# Reading a minibinder interface on ribosomal protein uL30

The starting design is a helical minibinder of 84 residues, modelled against large ribosomal subunit protein uL30 from Chloroflexota.

Target: MKLLQRLKKTRRLRMMMMARLKIRWDRSQIGYPEDQRRTIRALGLRRLHQTIERDDSPTIRGMLHKVRHLISVEILEGGTK

Starting design: PLSREEIEERLEEIVEMAEEIPDNPEAMEILTYFVNIVLGGSANIAEELRRFLEWYADYFDNHPELREAVEELAEEVIREAEAQ

Computed backbone of the complex, before any changes:
């Protein structure tokens, strides 16, 4: 019977829903529109090469997409509070 | 109509496909957001899924097997959301 495999897979989906994002600022915003600079600030990035953590949400994902060429994203699994 | 259980099974299959891809961490990042949209209970799920597909189109262009599975489920979920 494969119930244990299905329980493990369902748990994985729930862990993915709790995941946090590790965001690193890789490239300077110099030469890019002011909207992108404001987006970097709104994410909480203050210095080049800084890393921060944020909850995964549609609002955050929209910001990341806007500045995707300036940052790197890593998923932090098993999100505890 | 798709049940929550059927949706979860198809999501699990897609995640298993991504685990076999050489650049697995990027796939897992993108699929984490897909799972959050589909299972997260958004009132605007159809719009969010369309935006998701637009945002990651370049990635999916380079991963056609994953794209096909993701698009099939996304289209079914969109269709059901808009039928209400």
């Amino acid at each position: 019977m494969k119930l244990l495999q299905r329980l493990k897979k369902t748990r994985r989906l729930r862990m993915m829903m709790m995941a946090r994002l590790k965001i690193r600022w890789d490239r300077s915003q110099i030469g890019y529109p002011e909207d992108q600079r404001r987006t970097i600030r709104a994410l909480g990035l203050r210095r080049l090469h800084q890393t921060i953590e944020r909850d995964d949400s549609p609002t955050i994902r929209g910001m990341l997409h806007k500045v995707r060429h300036l940052i790197s994203v890593e998923i932090l699994e098993g999100g505890t509070k | 109509p798709l049940s929550r259980e059927e949706i979860e099974e198809r999501l699990e299959e897609i995640v298993e496909m991504a685990e076999e891809i050489p650049d697995n961490p990027e796939a897992m990042e993108i699929l984490t957001y897909f799972v959050n949209i589909v299972l997260g209970g958004s009132a605007n799920i159809a719009e969010e899924l369309r935006r998701f597909l637009e945002w990651y189109a370049d990635y999916f262009d380079n991963h056609p097997e994953l794209r096909e599975a993701v698009e099939e489920l996304a289209e079914e979920v969109i269709r059901e959301a808009e039928a209400q």

Binder helix 1 lies along the target helix carrying K9, R12, L13, M16 and M17. Helix 2 covers the hydrophobic part of that surface and reaches target P58, R61 and the strand residues V73 and I75. Helix 3 meets target R61, G62 and H65.

All structures and binding effects here are model predictions, so experiments could tell a different story. Each mutant is compared with its parent, the best design so far.

## Helix 2 and the edge of helix 1

The first mutant changes Y to F at position 33 and is predicted to bind worse. Binder Y33 packs against target P58 and R61. Phenylalanine keeps the ring and drops only the hydroxyl, yet the model cannot place this mutant reliably, so the cause is unclear.

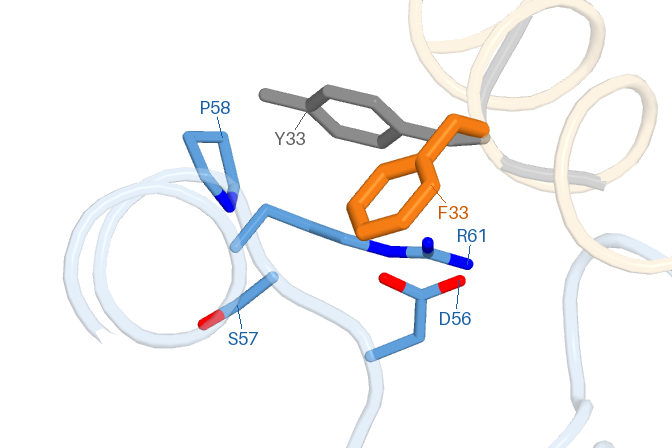
Y to F at position 33, overlaid on the parent's pose near target P58 and R61, with the old side chain gray, the new one orange and target residues blue. These views use one predicted model apiece and draw its polar contacts as dashes; the description keeps to bonds found in a majority of the models.

With E to D at position 5, predicted binding is about the same. Binder E5 has no lasting contact in this model, and the shorter aspartate only grazes target R6. Elsewhere, the hydrogen bond from binder Y56 to target R61 disappears at no evident cost.

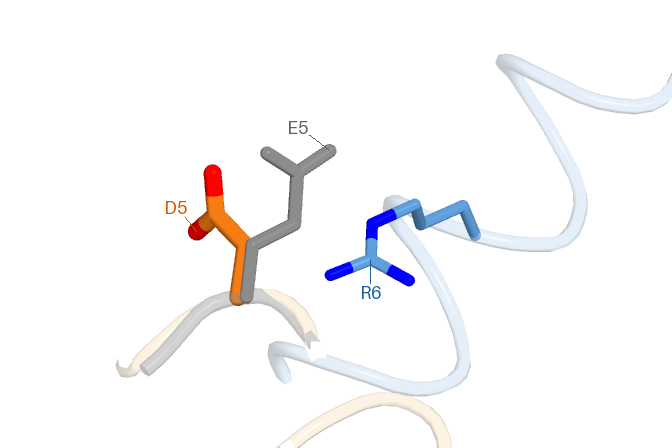
E to D at position 5, beside target R6.

Substituting E to Y at position 29 gives a mutant predicted to bind far better. The glutamate forms a salt bridge with target R61 and lies against V73 and I75. Tyrosine gives up the salt bridge, keeps the backbone hydrogen bond to R61, and packs against target L21, R61, V73 and I75. A ring probably suits this largely hydrophobic patch better than a carboxylate, which is costly to strip of water. Meanwhile, binder E8 gains a hydrogen bond to target T10, and binder N36 loses one to the backbone of target M16. This mutant becomes the parent.

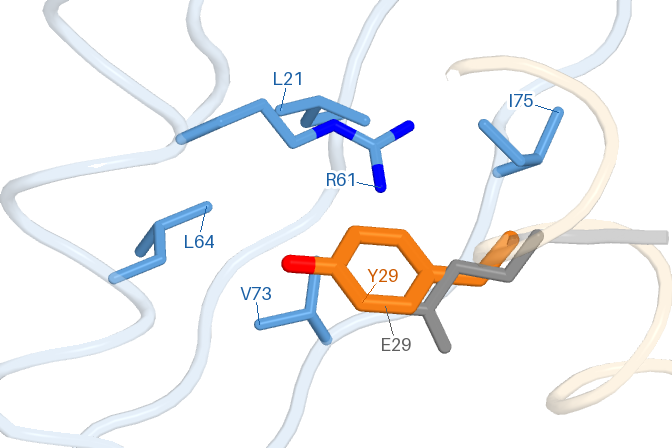
E to Y at position 29, among target L21, R61, L64, V73 and I75.

The next mutant combines E to Q at position 5 with Y to D at position 29, and it is predicted to bind far worse. No dependable pose emerges. In this parent, binder E5 pairs with target R6, so the substitutions remove both a charge pair and the ring. A short acid on the hydrophobic patch is a plausible culprit, but the effects are not separated.

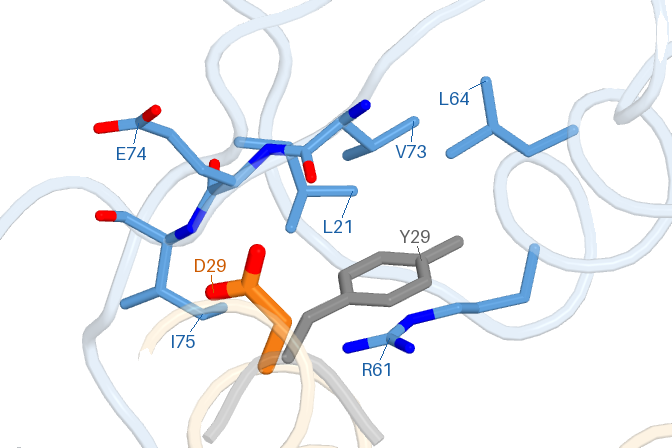
Y to D at position 29, overlaid on the parent's pose near target L21, R61, V73 and I75.

Y to F at position 33, now made alongside Y29, leaves predicted binding essentially unchanged. Phenylalanine rests on target P58 and R61 just as tyrosine does. The hydroxyl looks dispensable here, perhaps because Y29 now steadies the helix. The same substitution can fare differently in different parents.

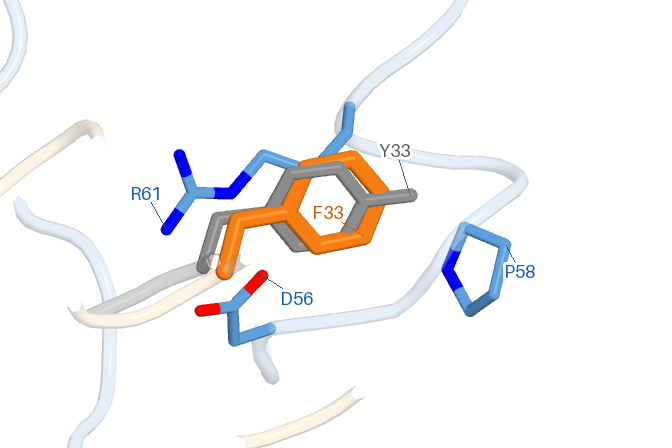
Y to F at position 33, with target D56, P58 and R61.

A mutant with P to S at position 25 is predicted to bind better. Neither residue holds a contact with the target, although binder E16 gains a salt bridge to target R12. Replacing a rigid proline may let helix 2 settle differently, but the local contacts do not explain the gain. S25 is carried forward.

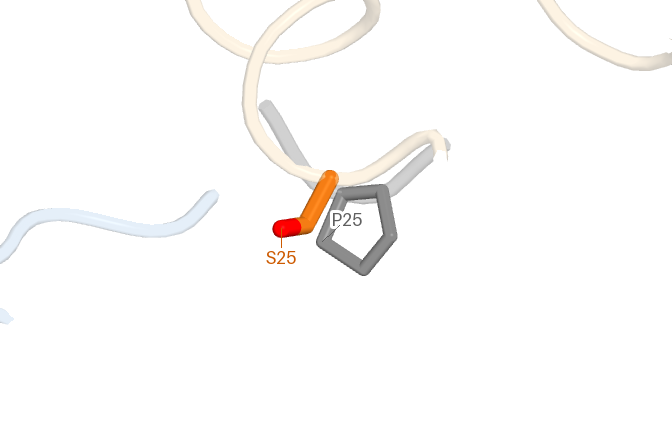
P to S at position 25, with no target residue near enough to draw.

## The strand patch and its neighbors

Y to N at position 29 is predicted to make binding far worse. The parent's tyrosine spans target L21, R61, L64, V73 and I75, whereas asparagine touches only V73 and loses the backbone hydrogen bond. Binder Y33 also leaves target P58, and the salt bridge from binder E16 to target R12 breaks. A small polar side chain apparently cannot cover the patch, even without a charge.

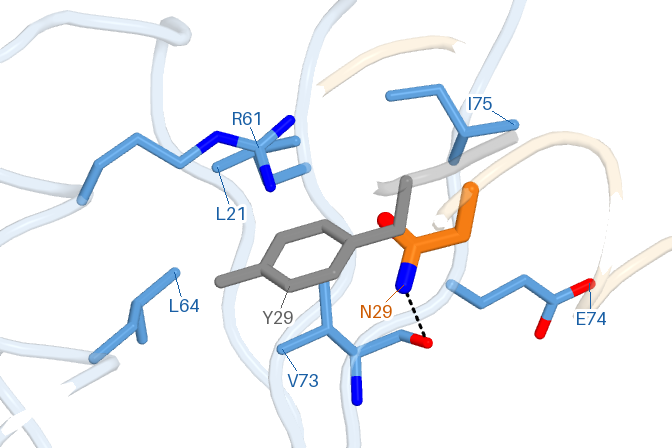
Y to N at position 29, facing target L21, R61, L64, V73 and I75.

Pairing Y to W at position 29 with T to Y at position 32 also yields a mutant predicted to bind far worse. The model finds no convincing placement. Binder T32 sits against target M16 and I75, about a helical turn from Y29. Enlarging both side chains may overcrowd this space, though neither can be blamed individually.

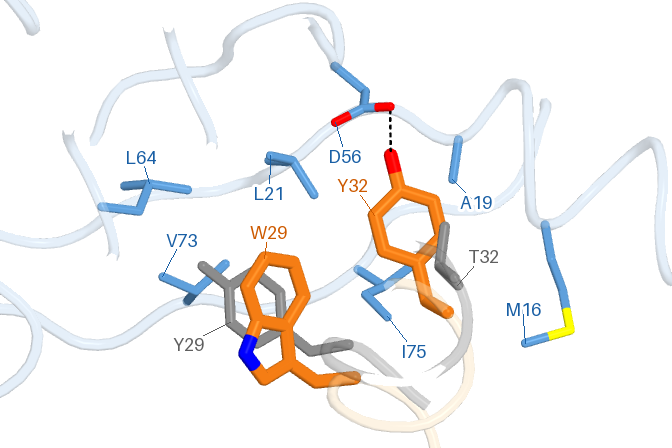
Y to W at position 29 and T to Y at position 32, near target M16, L21, L64, V73 and I75.

## Helix 1 and the basic target helix

With E to K at position 5 and L to I at position 31, the mutant is predicted to bind worse. Lysine replaces a salt bridge to target R6 with a nearby like charge. Isoleucine gives up leucine's faint contact with target M16, and binder E16 again parts from target R12. Repulsion is a reasonable explanation, but position 31 may contribute.

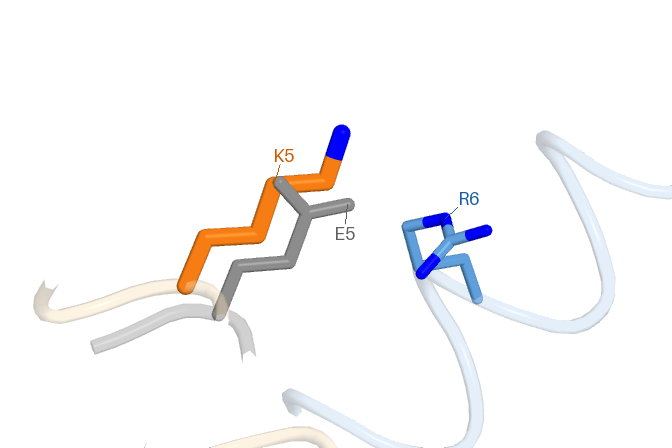
E to K at position 5, beside target R6.

E to D at position 5 together with E to L at position 12 is predicted to bind better. Aspartate preserves the salt bridge to target R6. Binder E12 packs against target K9 and L13 and hydrogen-bonds to the backbone of T10. Leucine trades that bond for packing that extends to R12, while binder E16 loses its salt bridge with target K9.

Lysine and arginine have long nonpolar stems, which can make good partners for leucine. Since D5 alone made little difference earlier, L12 is the likelier source of the gain, though it is not tested alone. Both substitutions enter the parent.

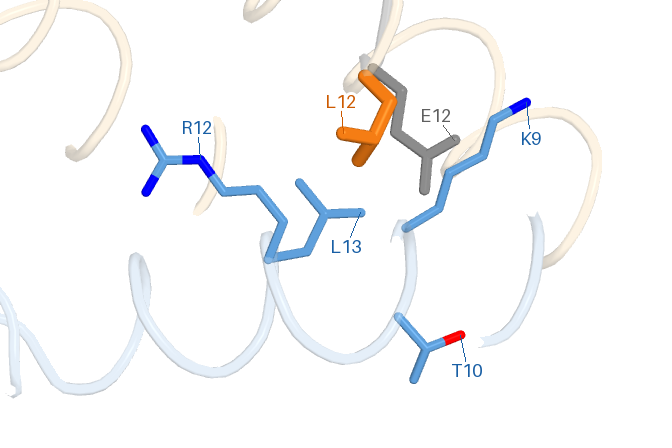
E to L at position 12, against target K9, T10, R12 and L13.

## The surface around target R61

Changing W to D at position 55 gives worse predicted binding. The binder's tryptophan lies across target R61, G62 and H65, while aspartate reaches only H65. Glycine leaves room for a broad ring to approach the target helix, and a short acid probably leaves that surface uncovered.

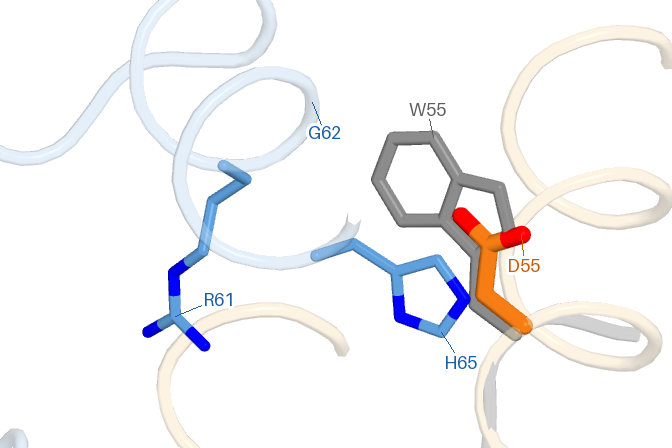
W to D at position 55, by target R61, G62 and H65.

A mutant carrying Y to M at position 29 and W to S at position 55 is predicted to bind far worse. Methionine keeps the backbone hydrogen bond and the packing on target R61, V73 and I75, but misses L21 and L64. Serine touches only target H65. Both sites lose coverage, and their shares of the damage are unknown.

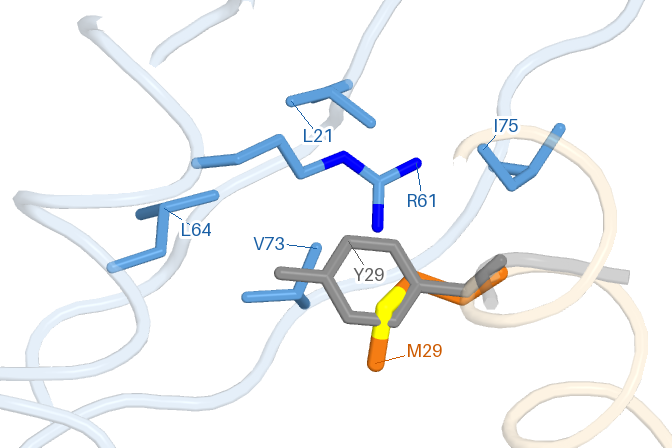
Y to M at position 29, among target L21, R61, L64, V73 and I75.

Predicted binding hardly moves with T to S at position 32. Serine loses threonine's contact with target M16, stays on I75 and forms a hydrogen bond to R61. Binder M28 now packs against target M16 and I75, which may make up for the missing methyl group. The parent keeps T32.

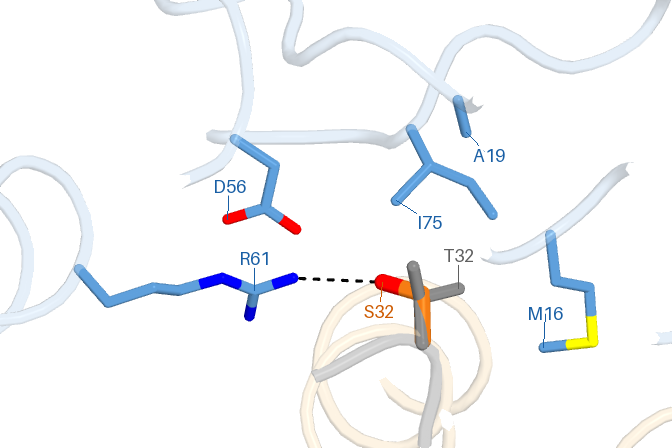
T to S at position 32, near target M16, R61 and I75.

For Y to L at position 29, the prediction is worse binding. Like methionine, leucine retains the backbone hydrogen bond and contacts with target R61, V73 and I75, but falls short of L21 and L64. A new salt bridge from binder E9 to target K9 does not compensate. Being hydrophobic helps, judging by asparagine's larger loss, but the tyrosine's reach seems to matter too.

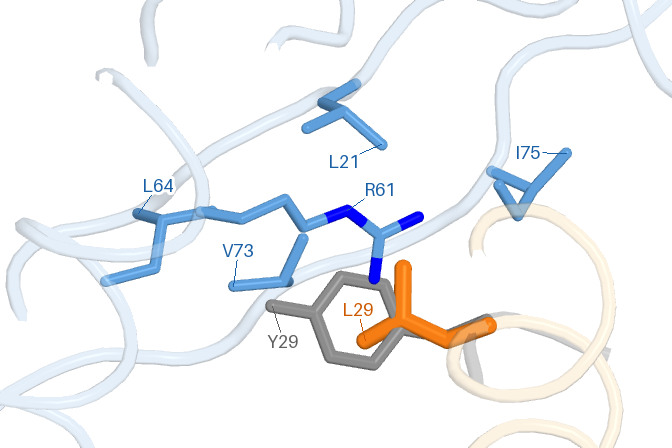
Y to L at position 29, with target L21, R61, L64, V73 and I75.

The mutant with Y to R at position 56 is predicted to bind far worse. Binder Y56 only brushes target R61, yet the model cannot settle on a pose without it. Arginine may be repelled by R61, or the ring may be needed to support the binder's own structure.

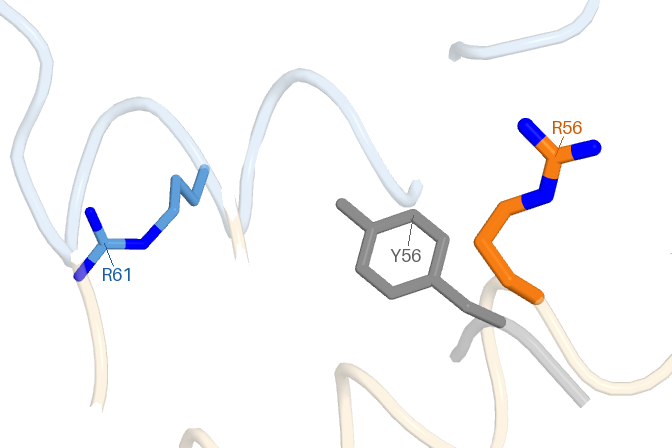
Y to R at position 56, near target R61.

## The rim and the flanking tyrosines

D to S at position 5 combined with E to I at position 9 is predicted to bind about as well as the parent. Serine exchanges the salt bridge with target R6 for a glancing contact. Binder E9 only skims target R6 and K9, and isoleucine makes no lasting contact. Unless the substitutions offset each other, these rim charges contribute little.

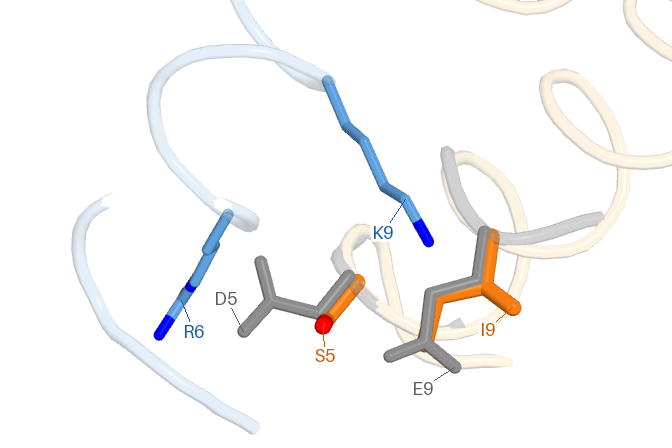
D to S at position 5 and E to I at position 9, near target R6 and K9.

After Y to V at position 33, predicted binding is far worse. The mutant has no reliable pose. Valine is shorter, favors helices less, and probably cannot cover target P58 and R61 as a ring does. Set beside the tolerated phenylalanine, this suggests that the ring matters more than the hydroxyl once Y29 is present.

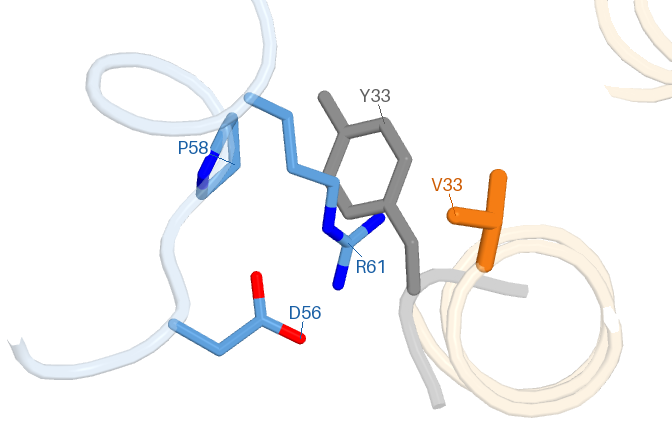
Y to V at position 33, overlaid on the parent's pose by target D56, P58 and R61.

E to M at position 19 with L to Y at position 31 produces a mutant predicted to bind far worse. Methionine loses the glutamate's salt bridge and hardly reaches target R12. At position 31, old and new residues both just graze target M16. The lost charge pair may matter, or the bulky tyrosine may disturb packing within the binder; this mutant cannot distinguish the two.

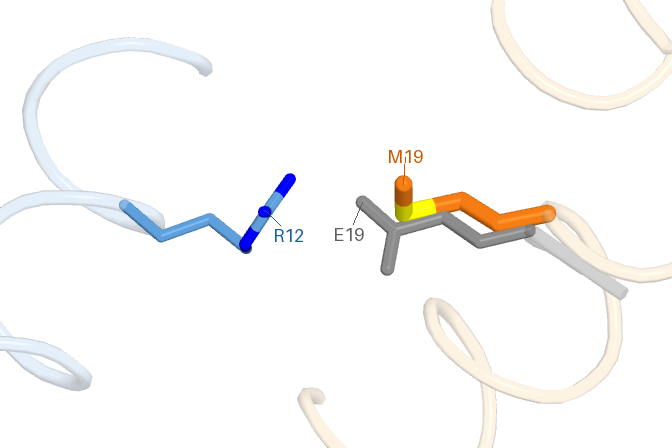
E to M at position 19, beside target R12.

With Y to M at position 56, the mutant is predicted to bind far worse. Methionine makes no lasting target contact. In addition, binder Y29 loses target L21 and L64, and binder W55 loses target R61. Because an uncharged replacement also fares badly, repulsion cannot be the whole story at this position. Y56 plausibly holds the neighboring aromatic residues in place.

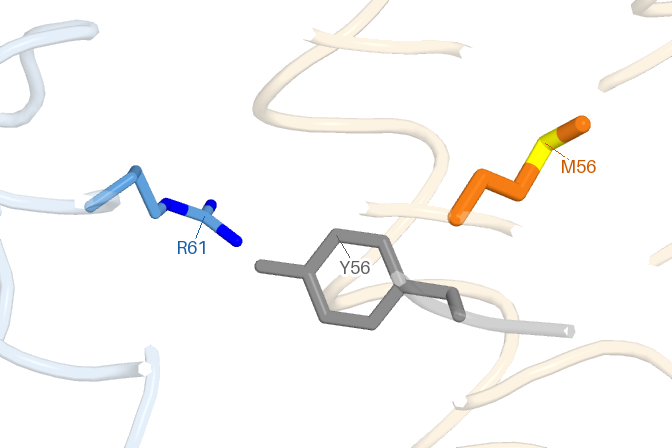
Y to M at position 56, near target R61.

## What the target wants

The best design carries E to D at position 5, E to L at position 12, P to S at position 25 and E to Y at position 29. It has a confidently modelled interface and is predicted to bind far better than the start.

Final design: PLSRDEIEERLLEIVEMAEEIPDNSEAMYILTYFVNIVLGGSANIAEELRRFLEWYADYFDNHPELREAVEELAEEVIREAEAQ

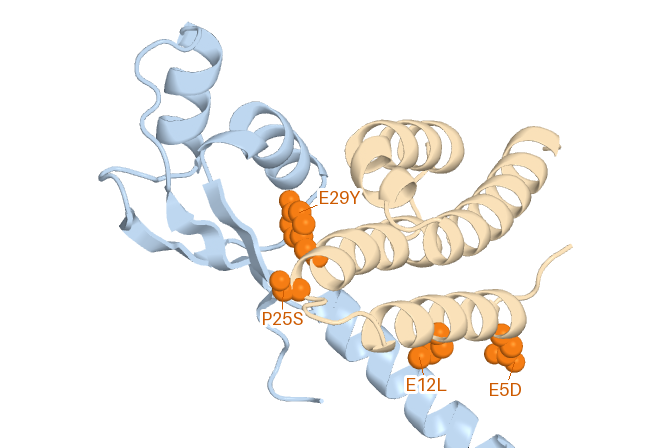
The whole final complex, with the target pale blue, the binder pale orange and side chains that differ from the start as orange spheres.

The predictions favor aromatic side chains around target R61. Binder position 29 does best with tyrosine, which reaches across target L21, L64, V73 and I75. Position 33 wants a ring against target P58, and position 55 favors tryptophan over target G62 and H65. Position 56 favors tyrosine despite its slight direct contact. Nearby, position 32 accepts threonine or serine, and position 25 prefers serine to proline.

Along the other target helix, binder L11, V15, V35 and L39 provide nonpolar cover for target L13, M16 and M17, although none is varied here. Leucine at position 12 appears to extend that cover. An acid at position 19, facing target R12, is worth keeping, while the one at position 5 seems optional.

The predictions argue against small or polar replacements for the aromatic residues, against enlarging positions 29 and 32 together, and, more tentatively, against positive charge beside target R6 or R61.